Mutating a minibinder against a CRM domain-containing protein

The target was a CRM domain-containing protein, with this sequence: MLTGKQKRFLRAEAHHLTPIFQVGKGGVNENMITQIKEALEVRELIKVAILQNNNDDKHQVAEDLAAGAGAELVQLIGHTVVLYKESRENKTIKLP

The starting minibinder was: SEAAYRQGAAEFNANYQRYADLSKLDEEAQDMFNDLNELIQEFAEEDDPQVRQYIAKDFVYTFPELKAKIAAIEAQ

Modelled complex:
């Protein structure tokens, strides 16, 4: 869905963000996905941290978060995941 | 800015082997190193001024973070 240009834009915009969710040893679950969906509706662009006590593959965690939330996986660097989803009600980010 | 990008890219390239070697010691540093190396290549190949600006901004923000990681590794 996102073009390469749009992903580069979003990666640049995300640098100032701090993670608002942490994925711990419980992994990715339905309650977390619901909370992420709600946050994306308000913010459109968020960071999620994968804690060191999580034993899952970080790439799989990032994919599960994106798929579960219906979001785009913008970046995975270290253990930080950047997700984007256009808000239905609160559109604020203007993609190039 | 593009000037800040070019200064940072020159520094990255001048220290390329040191950054490559030390980044292997930390997963986050390795990801940052790989990303920065890719950004330099993409900047050189990109014709769209707006995309070049986004690439430059991404580099300028990420490179200090890699340098901080490298400094921490060297201090250990």
């Amino acid at each position: 869905m996102l073009t390469g240009k749009q992903k580069r834009f979003l990666r640049a915009e995300a640098h100032h963000l701090t993670p608002i969710f942490q994925v711990g040893k419980g992994g990715v679950n339905e309650n977390m996905i619901t909370q992420i969906k709600e946050a994306l509706e308000v913010r459109e662009l968020i960071k999620v941290a994968i804690l060191q006590n999580n034993n899952d593959d970080k790439h799989q965690v990032a994919e599960d978060l994106a798929a579960g939330a219906g979001a785009e996986l913008v970046q995975l660097i270290g253990h930080t995941v950047v997700l984007y989803k256009e808000s239905r009600e609160n559109k604020t980010i203007k993609l190039p | 800015s593009e000037a800040a990008y070019r200064q940072g890219a020159a520094e990255f390239n001048a220290n390329y082997q040191r950054y490559a070697d030390l980044s292997k010691l930390d997963e986050e540093a390795q990801d940052m190193f790989n990303d920065l190396n890719e950004l330099i290549q993409e900047f050189a190949e990109e014709d769209d001024p707006q995309v070049r600006q986004y690439i430059a901004k991404d580099f300028v923000y990420t490179f200090p973070e890699l340098k901080a990681k490298i400094a921490a590794i060297e201090a250990q």

All structures and outcomes here are computed predictions, not experimental measurements.

The first mutant carried p.Gln50Glu, in the binder's third helix, where Gln50 lay against the target's Lys5 and hydrogen bonded to it. The model output was unaltered binding to the target. Glu50 kept the packing and formed a salt bridge with Lys5. That lysine already had a charged partner in the binder's Asp48, so more negative charge may have added little. The starting design remained the incumbent, meaning the best design so far.

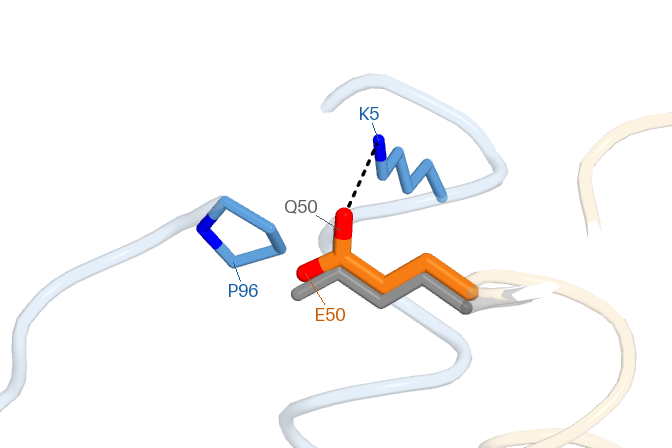
The binder's p.Gln50Glu near target Lys5 and Pro96, with the old side chain gray, the new one orange and target residues blue. In every panel, a dashed line is a polar contact in that particular model; the text follows the consensus of the predictions, so the two can differ.

The next mutant combined p.Lys57Tyr and p.Asp58Tyr, also in the third helix. Lys57 rested on the target's Ala12 and paired with its Glu13, while Asp58 formed a salt bridge with its Arg8. Introducing both tyrosines gave a decline in predicted binding, and they were dropped. Neither could be placed reliably. Replacing complementary charges with bulky neutral rings was a plausible cause, but the loss could not be assigned to either mutation alone.

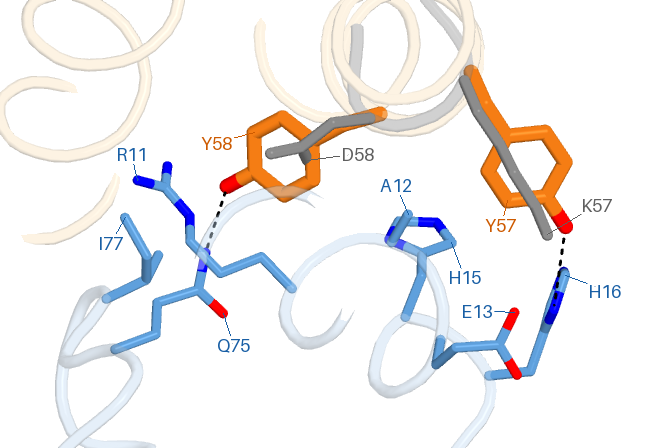
The binder's p.Lys57Tyr and p.Asp58Tyr, with target residues including Arg11, Ala12, Glu13 and His15.

In the binder's second helix, p.Asp35Gln replaced a residue that only grazed the target's Arg8, Arg11, Gln75 and Ile77. The mutation was neutral for predicted binding and was not kept. Gln35 made a hydrogen bond to Gln75, but it also removed a negative charge near the arginines, and those effects may have cancelled.

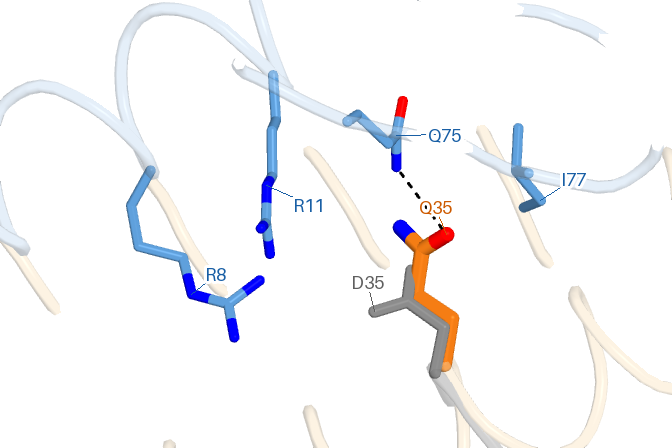
The binder's p.Asp35Gln with target Arg8, Arg11, Gln75 and Ile77.

Then came p.Asp58Glu, which lengthened the binder's acid paired with target Arg8 by one methylene. Modelled binding after this mutation was worse than that of the incumbent, which stayed in place. The model gave no trustworthy placement for Glu58. Since the charge was unchanged, the result suggested that this position also depended on aspartate's short reach.

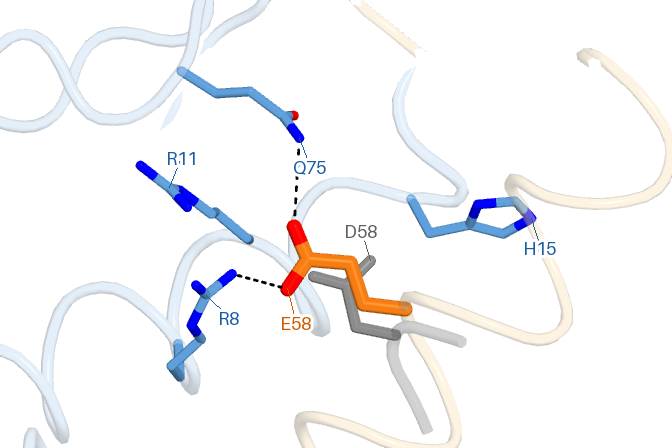
The binder's p.Asp58Glu with target Arg8, Arg11, His15 and Gln75.

The mutation p.Glu28Arg reversed a charge in the binder's second helix, where Glu28 sat against Gly78 in a target loop. Predicted binding strength seemed level with the incumbent's, so glutamate stayed. Arg28 still touched Gly78 and donated a hydrogen bond to the backbone of the target's Ile77. In this background, the position apparently tolerated either charge.

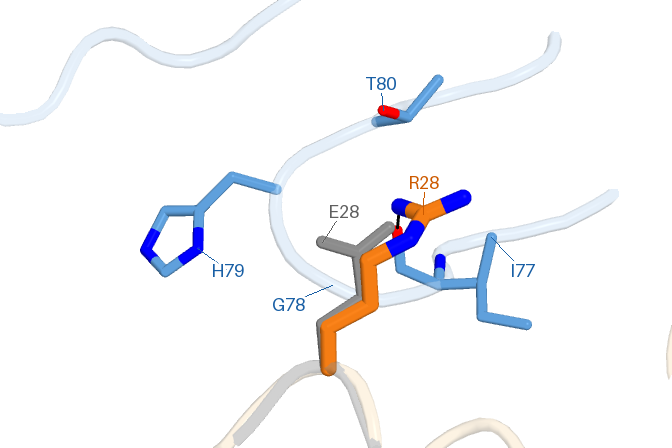
The binder's p.Glu28Arg with target Ile77, Gly78, His79 and Thr80.

One turn along that helix, p.Met32Trp replaced a methionine that leaned on Ile77, a hydrophobic residue in a target strand. Predicted affinity stayed about the same, and the mutation was set aside. Trp32 also covered Ile77, but the binder's Asp31 lost its contact with that residue, and its Gln50 came away from target Lys5. The large ring may have shifted the binder enough to offset any benefit from extra hydrophobic surface.

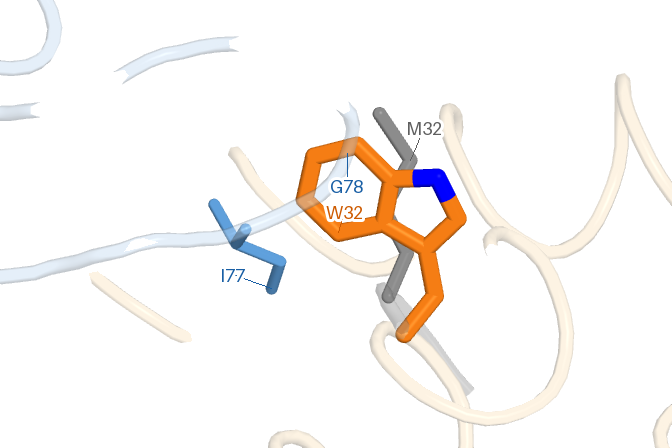
The binder's p.Met32Trp with target Ile77 and Gly78.

In the third helix, p.Tyr61Arg changed a binder residue whose ring lay against the target's His15 and His16. The model output was impaired binding to the target, so Tyr61 was retained. The position of Arg61 was uncertain. A flat aromatic ring is a natural partner for histidine, and a flexible, positive side chain probably fitted less well on this already basic helix.

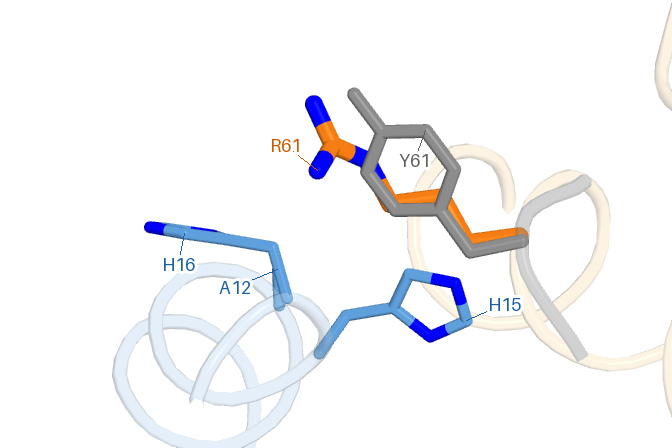
The binder's p.Tyr61Arg with target Ala12, His15 and His16.

With p.Met32Tyr, the binder's methionine on target Ile77 was exchanged for a different aromatic. Introducing it gave an improvement in predicted binding, and this mutant became the incumbent. Tyr32 kept the Ile77 contact while the surroundings adjusted. The binder's Glu28 gained a hydrogen bond to target His79, its Asp31 moved its packing from Ile77 to Gly78, and its Leu39 lost touch with target Arg8. Since tryptophan had brought no gain, the likely explanation was a ring of suitable size that let the helix settle against the target loop.

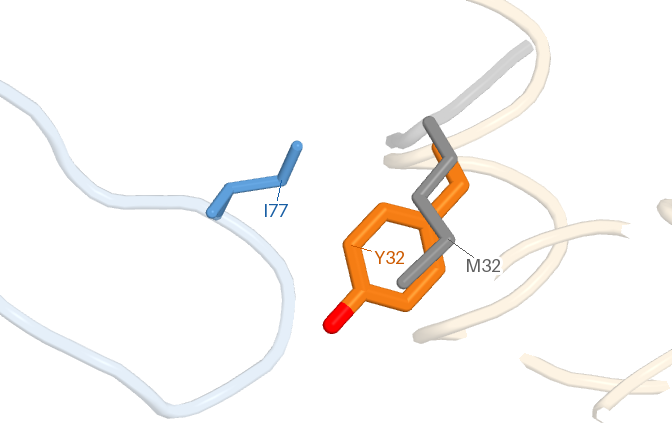
The binder's p.Met32Tyr with target Ile77.

On that background, p.Gln50Glu was paired with p.Phe63Leu, both in the binder's third helix. Gln50 still touched and hydrogen bonded to target Lys5, whereas Phe63 had no lasting contact with the target. The pair was favorable for predicted binding, and both were carried forward. Glu50 again formed a salt bridge with Lys5, and Leu63 stayed off the interface. Because p.Gln50Glu had been neutral in the starting design, it was tempting to credit the leucine, perhaps through the binder's internal packing. However, the background had changed and p.Phe63Leu was never tried alone, so the credit stayed with the pair.

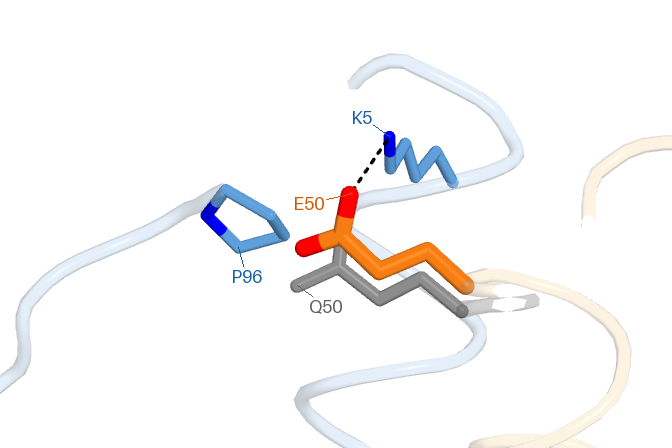
The binder's p.Gln50Glu with target Lys5 and Pro96.

Next was p.Asp35Glu. In the incumbent of that stage, the binder's Asp35 formed a salt bridge with target Arg11 and touched Ile77. Modelled binding after the mutation was better than that of the incumbent, and it was kept. Glu35 held on to those contacts and also paired with target Arg8. The extra methylene probably let the carboxylate reach both arginines. Glutamine, tried earlier, had offered the same length without the charge and brought no gain, which suggested that both properties mattered.

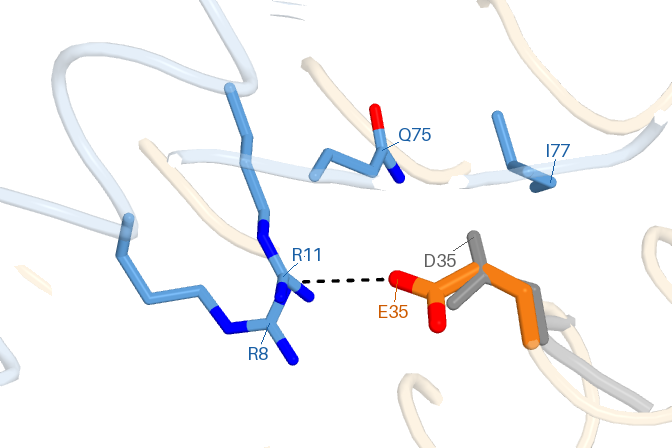
The binder's p.Asp35Glu with target Arg8, Arg11, Gln75 and Ile77.

The opposite swap, p.Glu28Asp, shortened a binder residue that now lay against the target's Gly78 and His79 and hydrogen bonded to the histidine. Predicted binding strength seemed higher than for the incumbent, and this mutant took its place. Asp28 kept the Gly78 contact and the hydrogen bond, though it no longer packed against His79. No contact was gained that would explain the result. Possibly the shorter side chain made the same hydrogen bond while giving up less flexibility.

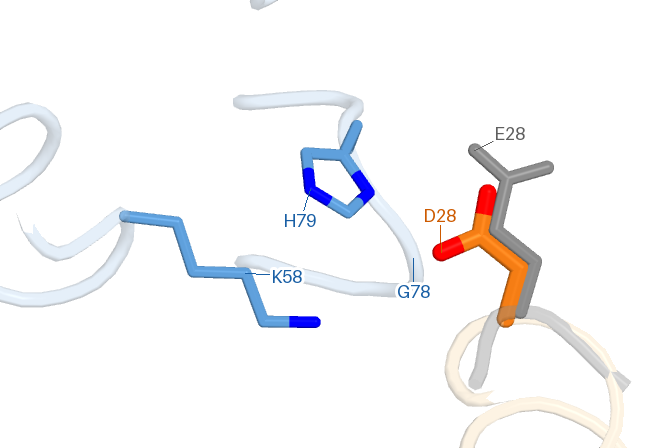
The binder's p.Glu28Asp with target Lys58, Gly78 and His79.

The mutation p.Tyr32Asn put a small polar residue where the binder's tyrosine covered target Ile77. Predicted affinity went down, and the incumbent kept its tyrosine. Asn32 hardly reached Ile77. Methionine, tryptophan and tyrosine had all lain against that residue, so the loss most likely came from leaving its hydrophobic surface uncovered.

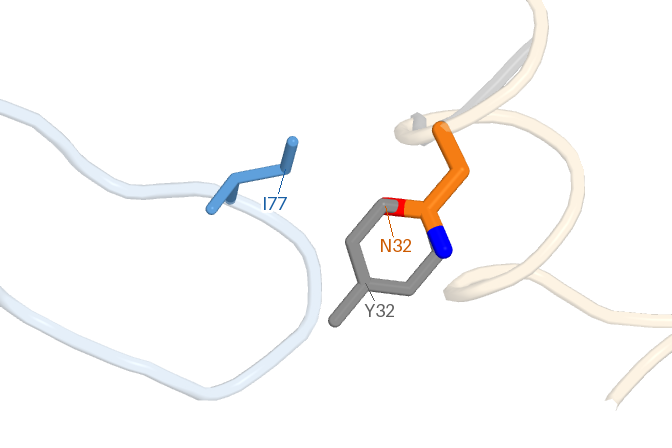
The binder's p.Tyr32Asn with target Ile77.

With p.Asp58Met, a hydrophobic side chain replaced the binder's aspartate, which by then had a hydrogen bond to target His15 as well as its salt bridge with Arg8. The model output was severely impaired binding, and the mutant was discarded. Met58 nestled against the target's Arg8, Arg11 and Ala12, but the polar interactions were gone, and the binder's neighboring Lys57 lost its salt bridge with target Glu13. Packing apparently could not replace them. Together with the glutamate result, this pointed to a site that needed a short acid.

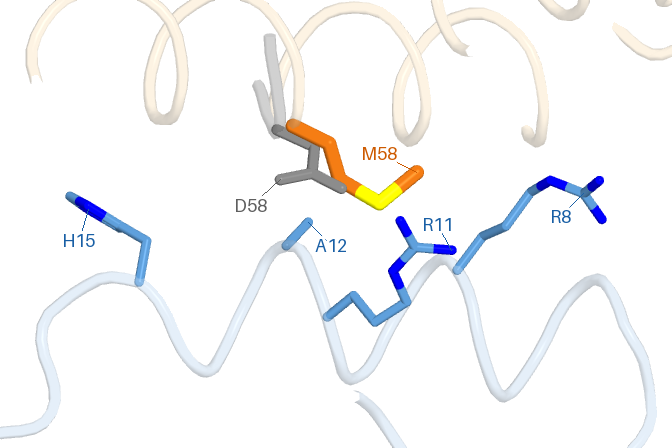
The binder's p.Asp58Met with target Arg8, Arg11, Ala12 and His15.

Another mutant carried p.Gly8Ala and p.Leu25Lys in the binder's first helix, where neither original residue made consistent contact with the target. Introducing them gave no real shift in predicted binding, and neither was kept. Ala8 and Lys25 also stayed clear of the target. Alanine generally stabilizes a helix relative to glycine, and a surface lysine can help solubility, but any such effects did not show in this outcome.

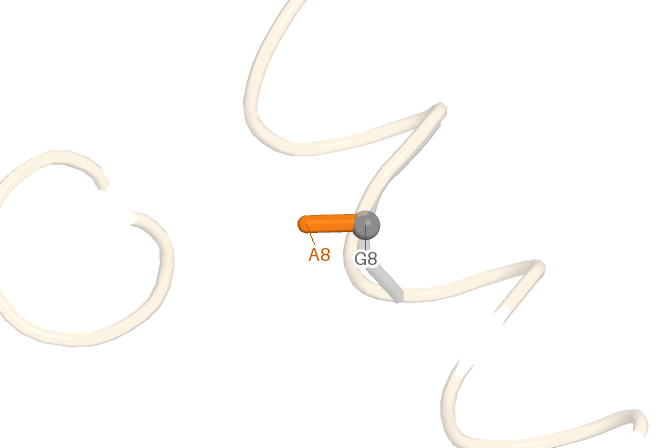
The binder's p.Gly8Ala, with no target residue close enough to be drawn.

In the second helix, p.Asp31Phe replaced a binder residue that formed a salt bridge with the target's Lys58, sat against Gly78 and hydrogen bonded to that glycine's backbone. The mutation was strongly unfavorable for predicted binding and was dropped. Phe31 could not be positioned with confidence. A phenyl ring can form neither the salt bridge nor the hydrogen bond, and it may also have been too large to fit beside the loop.

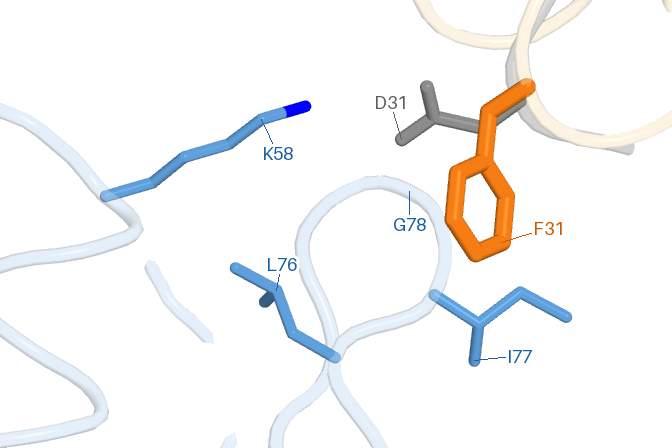
The binder's p.Asp31Phe with target Lys58, Leu76, Ile77 and Gly78.

At the same binder position, p.Asp31Gln put a longer, neutral amide in place of the acid that engaged target Lys58 and Gly78. Modelled binding after this mutation was far worse than that of the incumbent, so Asp31 stayed. Gln31 hydrogen bonded to both Lys58 and the Gly78 backbone, but the salt bridge and the packing against Gly78 were lost. Hydrogen bonding alone therefore seemed insufficient. Both replacements had removed the charge and added size, so those effects could not be separated.

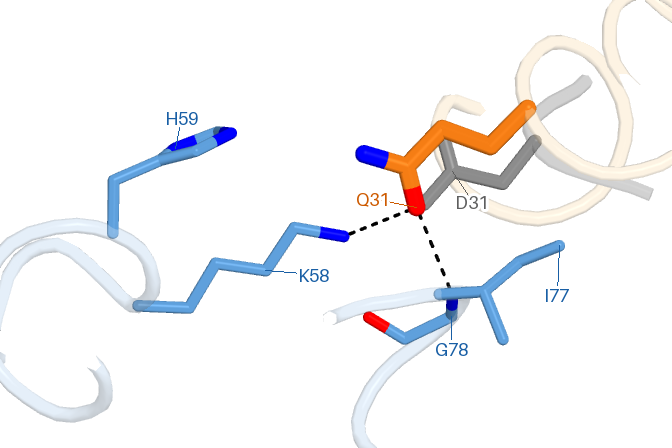
The binder's p.Asp31Gln with target Lys58, His59, Ile77 and Gly78.

The best design overall carried p.Glu28Asp, p.Met32Tyr, p.Asp35Glu, p.Gln50Glu and p.Phe63Leu. It was predicted to bind far better than the starting design, with a confidently modelled interface. Its sequence was: SEAAYRQGAAEFNANYQRYADLSKLDEDAQDYFNELNELIQEFAEEDDPEVRQYIAKDFVYTLPELKAKIAAIEAQ

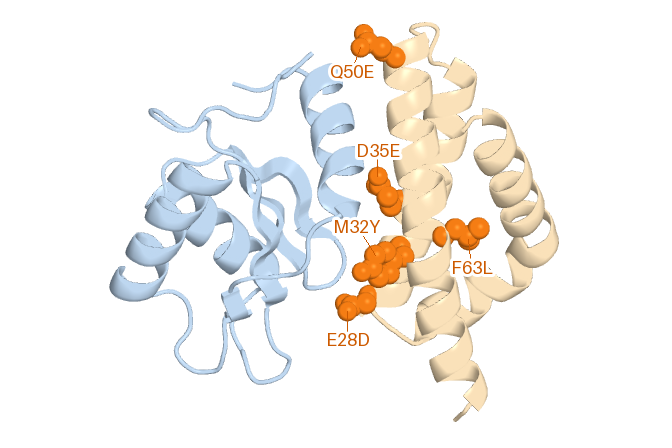
The whole final complex, with the target pale blue, the binder pale orange and the side chains that differ from the start as orange spheres.

Overall, the predictions favored a binder that met this target's basic surface with acids of the appropriate length. The most sensitive binder positions were Asp31, facing target Lys58 and the Gly78 backbone, and Asp58, facing target Arg8 and His15. Binder position 35 did best with the longer glutamate, spanning target Arg8 and Arg11, and position 28 with the shorter aspartate beside target His79. Binder Glu27, Glu42, Asp48 and Glu50 added salt bridges to the target's Lys58, Arg8 and Lys5, while binder Lys57 answered target Glu13. None of these was shown to be important on its own.

The predictions also favored tyrosine at binder position 32, over target Ile77, and at position 61, against target His15. Binder Tyr54 lay across target Lys5, Arg8, Phe9 and Pro96, with Val51 and Ile55 packing nearby, although these were never varied. The changes to avoid were neutral or longer side chains at binder positions 31 and 58, a small polar residue at 32, and arginine in place of the ring at 61.